# Substitutions in a minibinder against a bacterial lactoylglutathione lyase family enzyme

The target is a bacterial catechol 2,3-dioxygenase-like lactoylglutathione lyase family enzyme: MAAIRYIVNDVGEAVSFYTTHLGFALEQQFGPAMAILTREDLTLWVAGPLASAYRAMPDGRQPAPGGWNRIVLEVRSDLAALVSALREKEVRFRNDIVEGPGGRQILCEDPSGNAIELFEAKQA

The starting design is a 65-residue minibinder: PTRRERLERKAQSIINIWMRYVFPGKAYKLRKRGGSAAEIERARRRVAREARASARAFLERNLAQ

Co-folded model of the target and the binder:
């Protein structure tokens, strides 16, 4: 089985965010340490400070949320309307909607600062 | 495999995830704070109890449906 793992500051907060705003389902929660979330064919593990994934590397580097690697969620209708609704819910965004050859995209953040790309494919 | 067999395999997977990915994080924090081997073993036993309870709750929810 393959999955994406996000480091988060608070597992309960992350579960609430992904299930309330982005259509994920909670598959299993493991106390405050981690949870497994699913959306379509995507499996997302969120790991908090009490999980083994949060342990420092042997060279001292500390796993942390953030960065530019991201999950990409396809939005099947009206990206602008979704973005407006999420802004009203105080979801943070890193940029504004960007037009590209394949469609429109924008980056938002979960409460820990992990990147999430919302992508609307161009209609043929 | 039968539906019951699939659910029992998933319940075992829940236990395995607790012991592989939750307990080591707790052990790591205890070791950083100078925790003894006895304290770490007590933590392991507590996590194992939570794991079994979690797996039982999963089975109860899904076999009662």
């Amino acid at each position: 089985m393959a999955a994406i793992r996000y480091i988060v500051n608070d597992v309960g907060e992350a579960v609430s965010f992904y299930t309330t705003h982005l259509g994920f389902a909670l598959e299993q929660q493991f106390g405050p340490a981690m949870a497994i979330l699913t959306r379509e064919d995507l499996t997302l593990w969120v790991a908090g400070p009490l999980a083994s994934a949060y342990r420092a590397m042997p060279d001292g580097r500390q796993p942390a949320p953030g960065g530019w690697n991201r999950i990409v969620l396809e939005v099947r209708s009206d990206l602008a309307a979704l973005v407006s609704a999420l802004r009203e819910k105080e979801v943070r965004f890193r940029n504004d909607i960007v037009e590209g050859p394949g469609g429109r995209q924008i980056l938002c953040e979960d409460p820990s600062g992990n990147a999430i790309e919302l992508f609307e494919a161009k209609q043929a | 495999p039968t539906r019951r067999e699939r659910l029992e395999r998933k319940a075992q997977s829940i236990i395995n995830i607790w012991m592989r990915y939750v307990f080591p994080g707790k052990a790591y924090k205890l070791r950083k704070r100078g925790g003894s081997a006895a304290e770490i073993e007590r933590a392991r036993r507590r996590v194992a109890r939570e794991a079994r309870a979690s797996a039982r709750a999963f089975l109860e929810r899904n076999l009662a449906q």

All structures and binding effects here are computed predictions, not measurements.

The site spans several target strands and an adjoining loop and helix. Along the binder's first helix, Lys10 forms a salt bridge with target Glu27, and Ile14 rests on target Gln28. Binder Ile17, Trp18, Tyr21 and Val22 cover a hydrophobic patch of target Phe30, Ala33, Met34 and Trp45. Binder Tyr21 and Pro24 meet target Ser52, while binder Tyr28 and Lys29 reach target Leu50, Arg55 and Ala56. From the binder's second helix, Ser54 hydrogen-bonds to target Gln28.

## Lys29 to Arg, Arg61 to Glu

If these substitutions enter the binder, binding is predicted to weaken greatly. Lys29 originally lies against target Leu50, and Arg61 grazes target Gln28. The variant has no reliable placement, so contacts cannot show whether the conservative swap or the charge reversal is responsible.

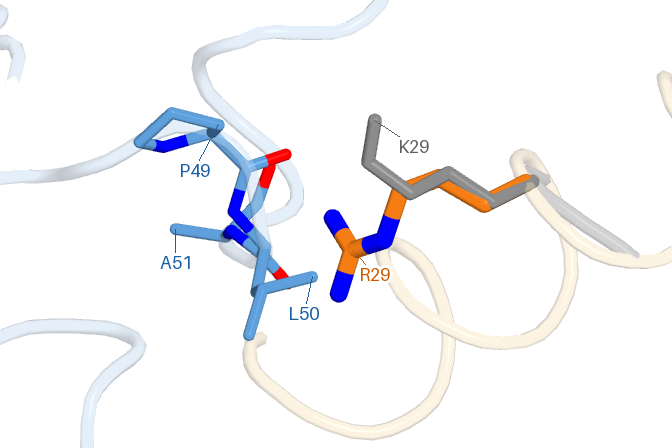
Lys29 to Arg, overlaid on the earlier pose near target Leu50, with the old side chain gray, the new one orange and target residues blue. Throughout, dashed lines are the polar contacts of just the one model drawn; the text follows the consensus of the predictions, so the two can differ.

## Ile14 to Ala, Pro24 to Leu

With this pair, predicted binding weakens sharply, and the pose becomes uncertain. Alanine may be too small to cover target Gln28, while leucine replaces a rigid ring against target Ser52.

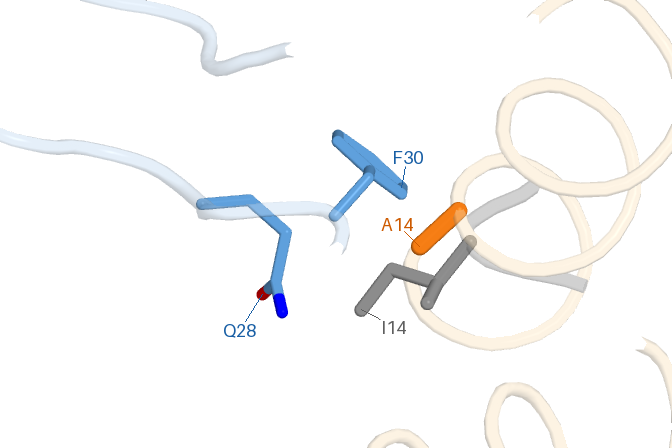
Ile14 to Ala, overlaid on the earlier pose near target Gln28 and Phe30.

## Tyr21 to Glu, Ala27 to Val

What happens to predicted binding here is that it goes up greatly. Glu21 keeps tyrosine's contacts with target Trp45 and Ser52, and adds a salt bridge to target Arg5, packing against Met34 and further hydrogen bonding to Ser52. Binder Arg20 also gains a backbone hydrogen bond to that serine.

Val27, like the alanine, makes no lasting target contact, so charge pairing by Glu21 is the likelier cause, though it is not isolated. Both substitutions carry forward.

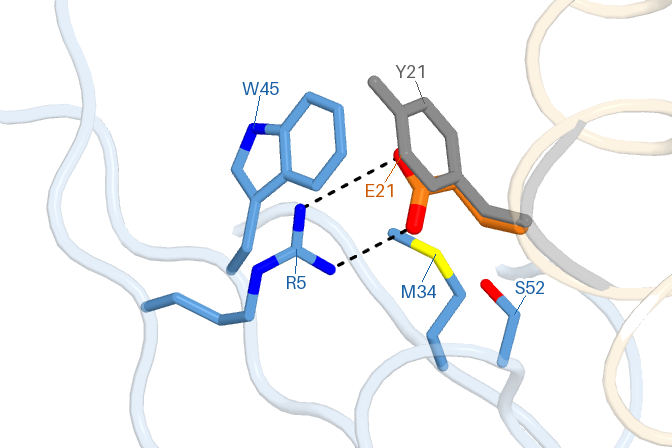
Tyr21 to Glu among target Arg5, Met34, Trp45 and Ser52.

## Glu21 to Trp, Ser54 to Gln

These changes leave the modelled hold far looser than in the best design so far, with no dependable pose. Tryptophan cannot form the salt bridge to target Arg5, and the longer glutamine may disturb the hydrogen bond to target Gln28.

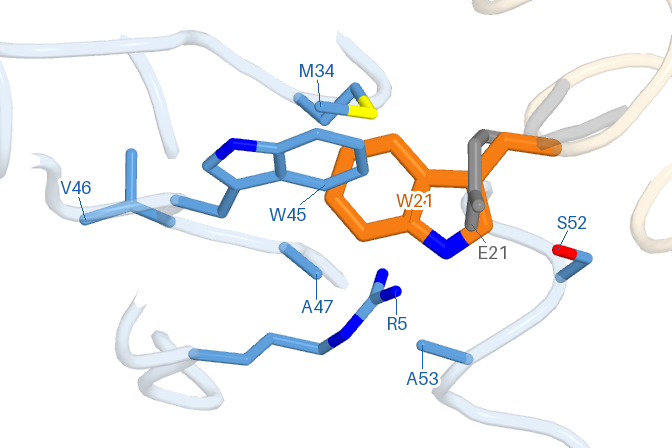
Glu21 to Trp, overlaid on the earlier pose near target Arg5 and Trp45.

## Gly25 to Ala, Lys29 to Val

If both are introduced, binding is expected to weaken substantially. Where glycine made only glancing contact, Ala25 meets target Ala51 and bonds through its backbone to target Ser52. But Val29 loses target Leu50, Val22 loses target Ala33, and target Ser52 loses its Pro24 packing and a hydrogen bond from Glu21. Local gains can come with losses elsewhere.

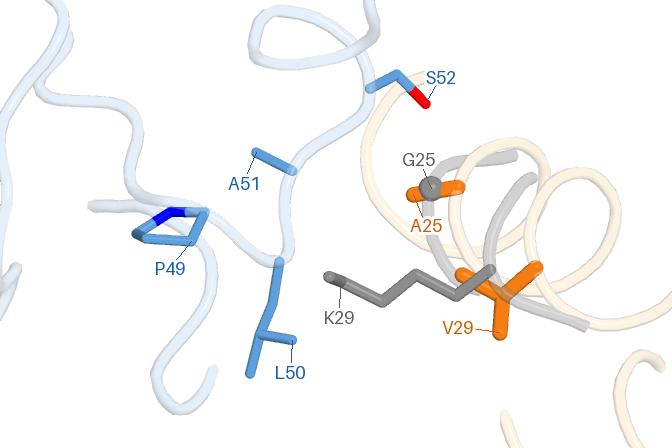
Gly25 to Ala and Lys29 to Val beside target Leu50, Ala51 and Ser52.

## Ile17 to Asn, Glu21 to Trp

With these substitutions, computed binding falls steeply and no clear pose emerges. Ile17 sits against target Phe30, Met34 and Trp45, probably poor company for a polar amide, and the charge at binder position 21 is also gone.

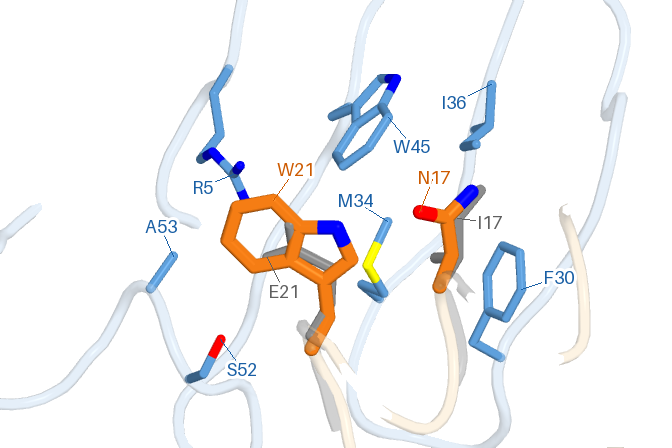
Glu21 to Trp and Ile17 to Asn, overlaid on the earlier pose near target Arg5 and Phe30.

## Glu21 to Trp, Val22 to Asp, Pro24 to Tyr, Lys29 to Leu

Predicted binding goes far down, and the placement is unreliable. Besides removing the Glu21 salt bridge, this variant puts a charge where Val22 met target Ala33, but no single change can be blamed.

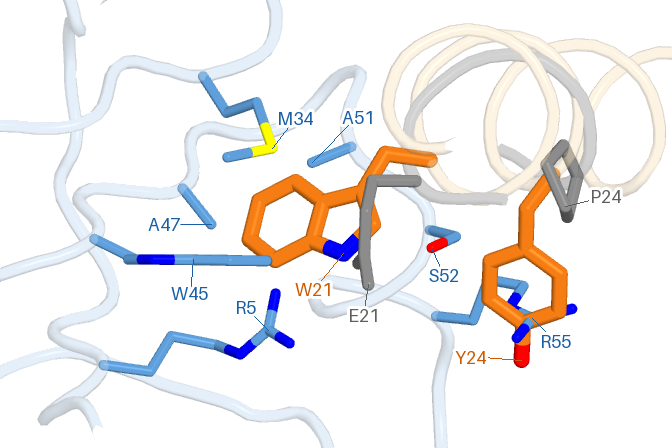
Glu21 to Trp and Pro24 to Tyr, overlaid on the earlier pose near target Arg5 and Ser52.

## Ile17 to Phe, Trp18 to Asn, Val22 to Met, Lys29 to Val

This set leaves the predicted hold much looser, without a settled pose. All four original residues pack against the target, including Trp18 on target Phe30. Glu21 remains, suggesting that it needs the surrounding hydrophobic fit.

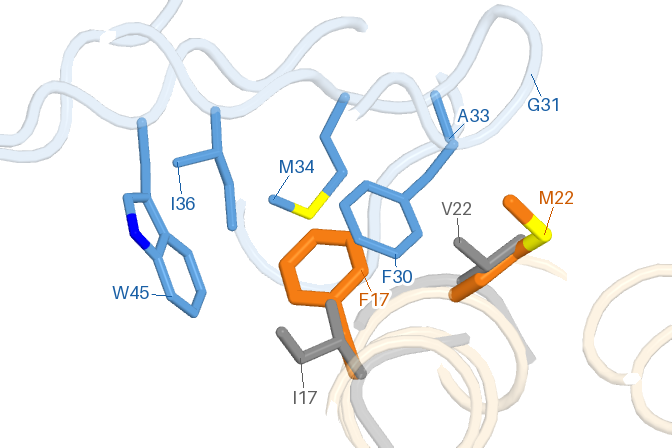
Ile17 to Phe and Val22 to Met, overlaid on the earlier pose near target Phe30 and Ala33.

## Glu21 to Asp, Tyr28 to Phe

If this pair is introduced, predicted binding weakens greatly and the pose is uncertain. The shorter aspartate may not reach target Arg5, and phenylalanine lacks the hydroxyl for bonding to the backbone of target Ala56.

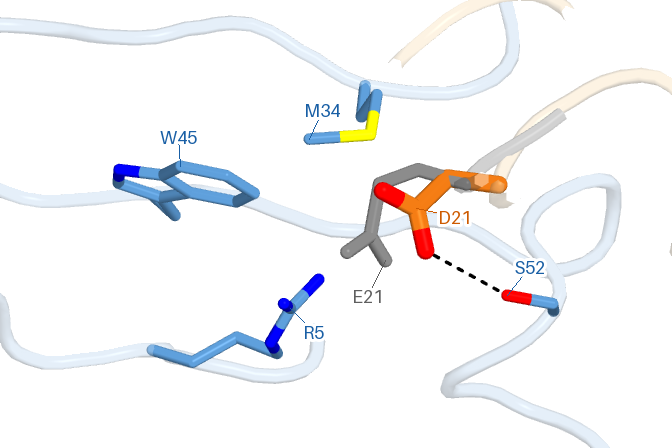
Glu21 to Asp near target Arg5 and Ser52.

## Trp18 to Ile, Glu21 to Thr

With these smaller side chains, modelled binding is far weaker, with no trustworthy placement. Isoleucine probably covers target Phe30 less well than tryptophan's broad ring, and threonine offers target Arg5 no charge.

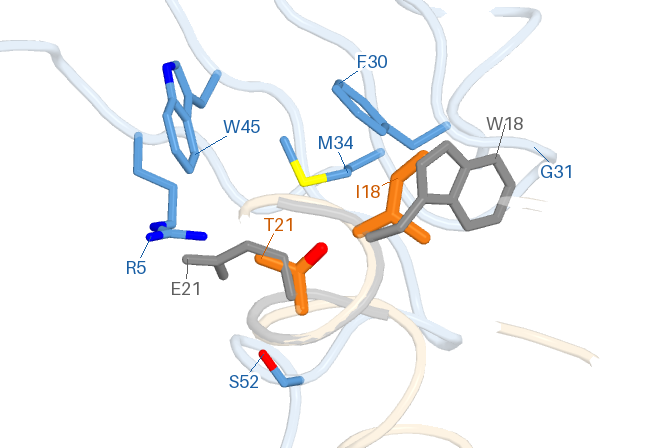
Glu21 to Thr and Trp18 to Ile, overlaid on the earlier pose near target Arg5 and Phe30.

## Ile17 to Lys, Glu21 to Ile

What happens to expected binding is a steep drop. The pose is unresolved, but the chemistry looks reversed: a charge faces the hydrophobic patch, and a hydrocarbon faces target Arg5.

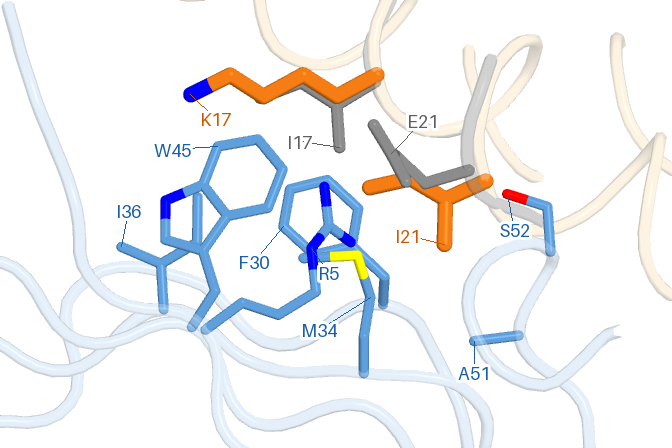
Glu21 to Ile and Ile17 to Lys, overlaid on the earlier pose near target Arg5 and Met34.

## Val22 to Ser, Tyr28 to Phe

The pair leaves the computed hold far looser and the placement in doubt. Serine may give up packing on target Ala33, while phenylalanine again removes the hydroxyl that bonds to target Ala56.

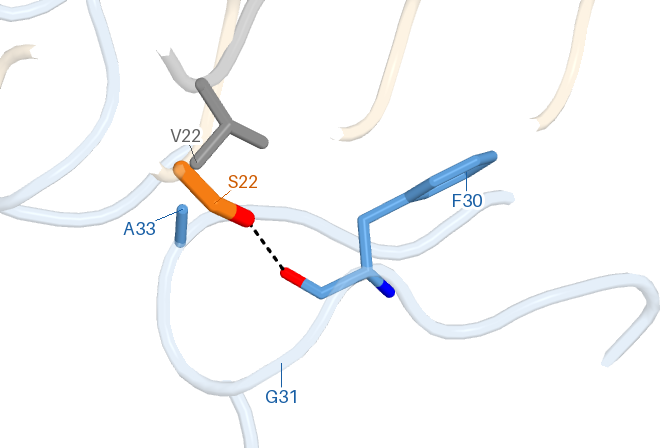
Val22 to Ser near target Phe30, Gly31 and Ala33.

## Ile14 to Asp, Glu21 to Trp, Lys29 to Tyr, Phe58 to Gln

If all four are introduced, binding is predicted to weaken severely, with no firm pose. Two hydrophobic residues near target Gln28 turn polar, and target Arg5 loses its partner. Every Trp21 variant so far fares badly, though always alongside other changes.

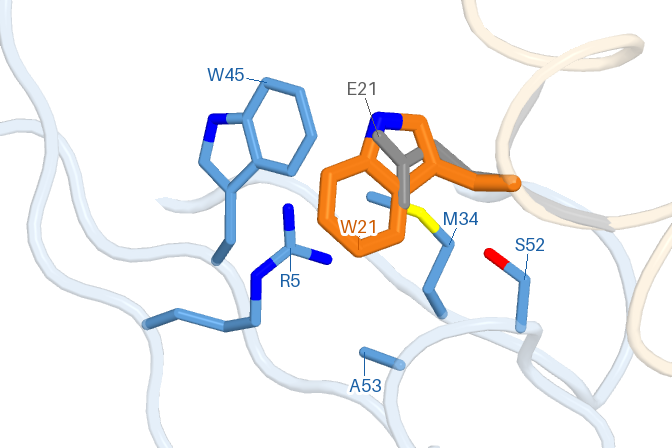
Glu21 to Trp, overlaid on the earlier pose near target Arg5 and Met34.

## Asn16 to Asp, Pro24 to Gly, Lys26 to Glu, Arg31 to Glu

With these substitutions, predicted binding improves, and all four carry forward. Binder positions 16, 26 and 31 make no stable target contact before or after, and Gly24 only brushes target Ser52, where proline packed. Glu21 loses target Trp45 and a backbone hydrogen bond to target Ser52, Val22 loses target Ala33, and Arg20 nears the like-charged target Arg5.

These contacts do not explain the gain. The binder's more negative charge or a more flexible backbone might contribute.

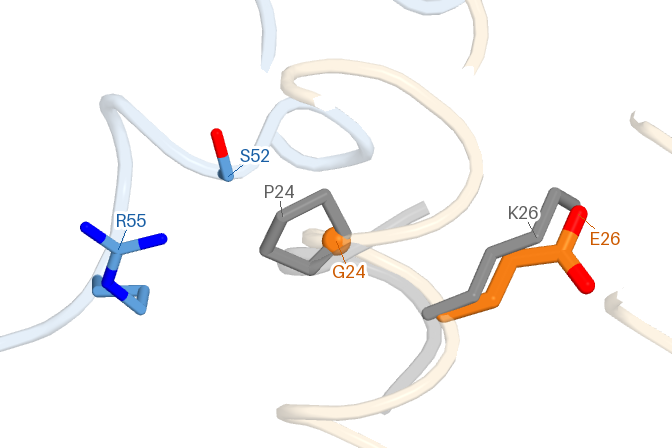
Pro24 to Gly and Lys26 to Glu with target Ser52 and Arg55.

## Arg20 to Tyr, Glu21 to Asn

Here predicted binding goes down. Tyr20 keeps the backbone bond to target Ser52 and removes the like charge near target Arg5. However, Asn21 trades the salt bridge for a neutral hydrogen bond and loses some bonding to that serine, which probably outweighs the relief.

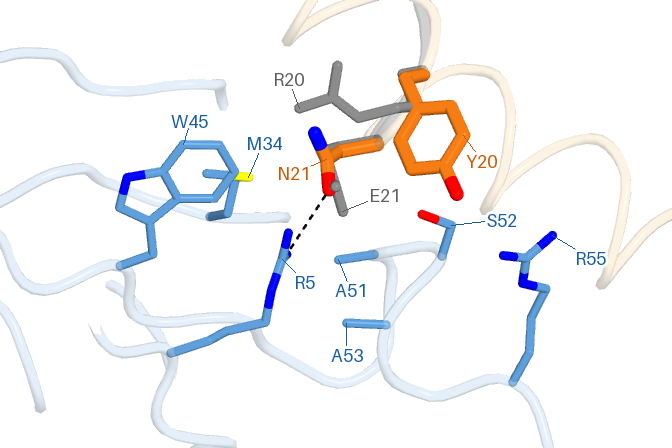
Glu21 to Asn and Arg20 to Tyr near target Arg5 and Ser52.

## Ile17 to Lys, Trp18 to Val, Glu21 to Leu, Gly24 to Gln

This combination leaves the expected hold much looser, with no credible pose. It plausibly disrupts both the packing on target Phe30 and the pairing with target Arg5.

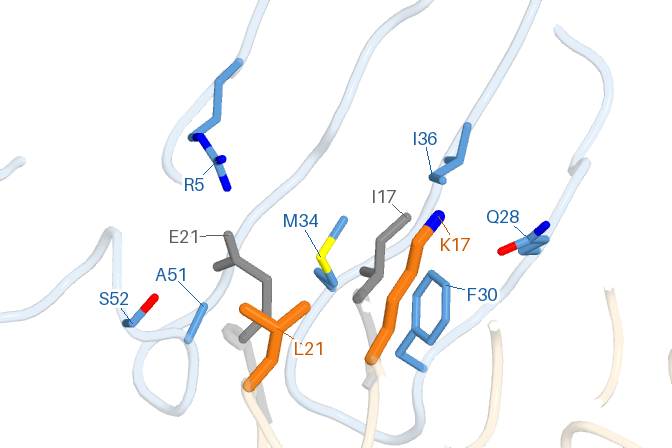
Glu21 to Leu and Ile17 to Lys near target Arg5, Phe30 and Met34.

## Ile17 to Leu, Gly25 to Val

If these enter the binder, modelled binding weakens sharply and the placement is unclear. Leucine's different branching may fit the hydrophobic patch poorly, or valine may crowd target Leu50, Ala51 and Ser52, which glycine only skims.

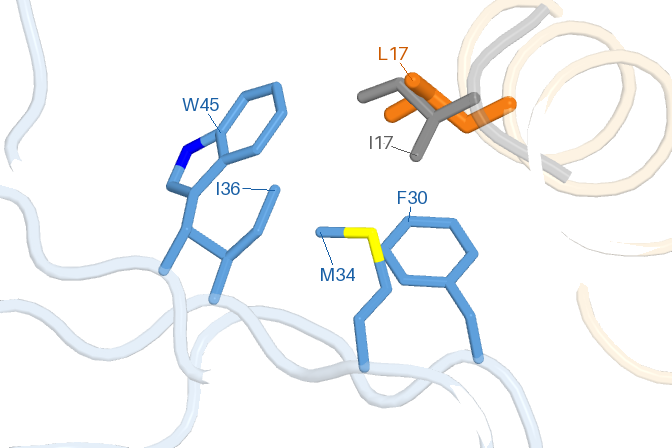
Ile17 to Leu near target Phe30, Met34 and Trp45.

## Lys29 to Arg, Phe58 to Met

With this pair, computed binding improves, and both are kept. Arg29 preserves the packing on target Leu50 and adds a hydrogen bond to its backbone, while Met58, like phenylalanine, grazes target Gln28. Glu21 gains a bond to the backbone of target Ala53, and Arg20 no longer sits close to target Arg5.

Arg29 also appeared in the poorly faring first variant, which suggests that Glu61 or the different background mattered there.

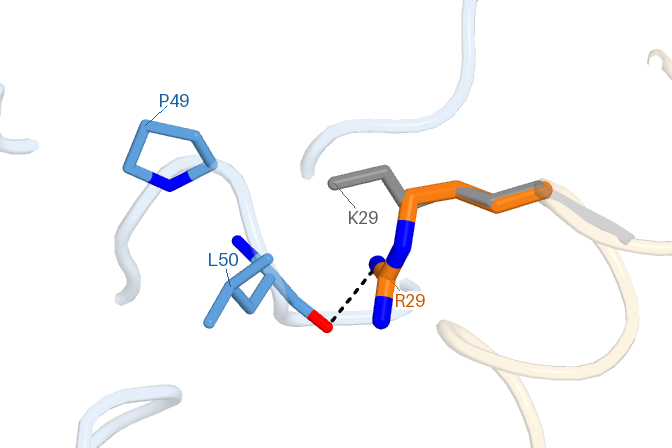
Lys29 to Arg beside target Pro49 and Leu50.

## Arg20 to Leu, Tyr28 to Met

What happens to predicted binding is that it falls below the best design so far. Leu20 keeps the backbone bond to target Ser52. Met28 still lies against target Arg55 but loses tyrosine's hydrogen bond to target Ala56, the likeliest cost.

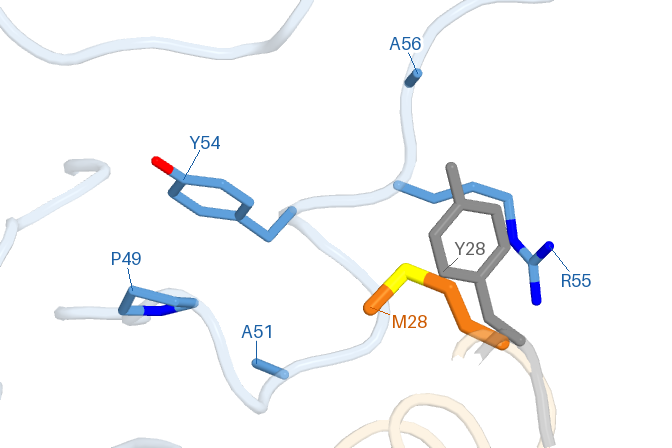
Tyr28 to Met near target Arg55 and Ala56.

## What this target wants from a binder

The best design overall, predicted to bind far better than the start, carries Asp16, Glu21, Gly24, Glu26, Val27, Arg29, Glu31 and Met58: PTRRERLERKAQSIIDIWMREVFGGEVYRLEKRGGSAAEIERARRRVAREARASARAMLERNLAQ

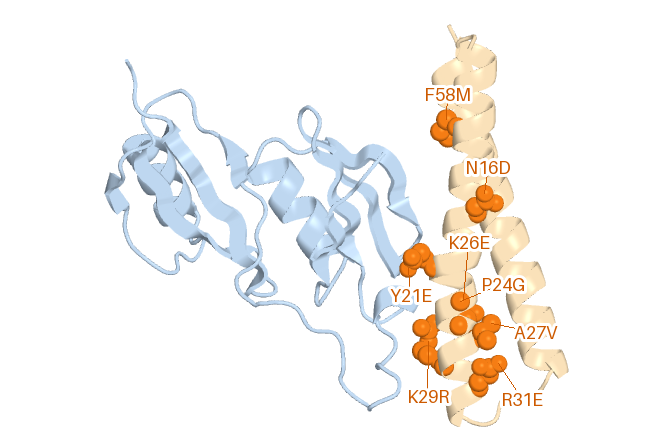
The final complex, with the target pale blue, the binder pale orange and side chains changed from the start as orange spheres.

The predictions favor glutamate at binder position 21, with the charge and reach to pair with target Arg5 while bonding to target Ser52 and Ala53. Beside it, they favor hydrophobic Ile17 and Trp18 over the patch of target Phe30, Met34 and Trp45. Further along, they favor side chains that both pack and hydrogen-bond to the target's backbone: Tyr28 at target Arg55 and Ala56, and Arg29 at target Leu50. Binder Lys10, Ile14 and Ser54 retain their contacts with target Glu27 and Gln28, though Lys10 is never varied.

The predictions disfavor shortening or neutralizing Glu21, placing polar residues on the hydrophobic patch, removing the Tyr28 hydroxyl and enlarging Gly25. Because every variant combines substitutions, each of these preferences remains an inference.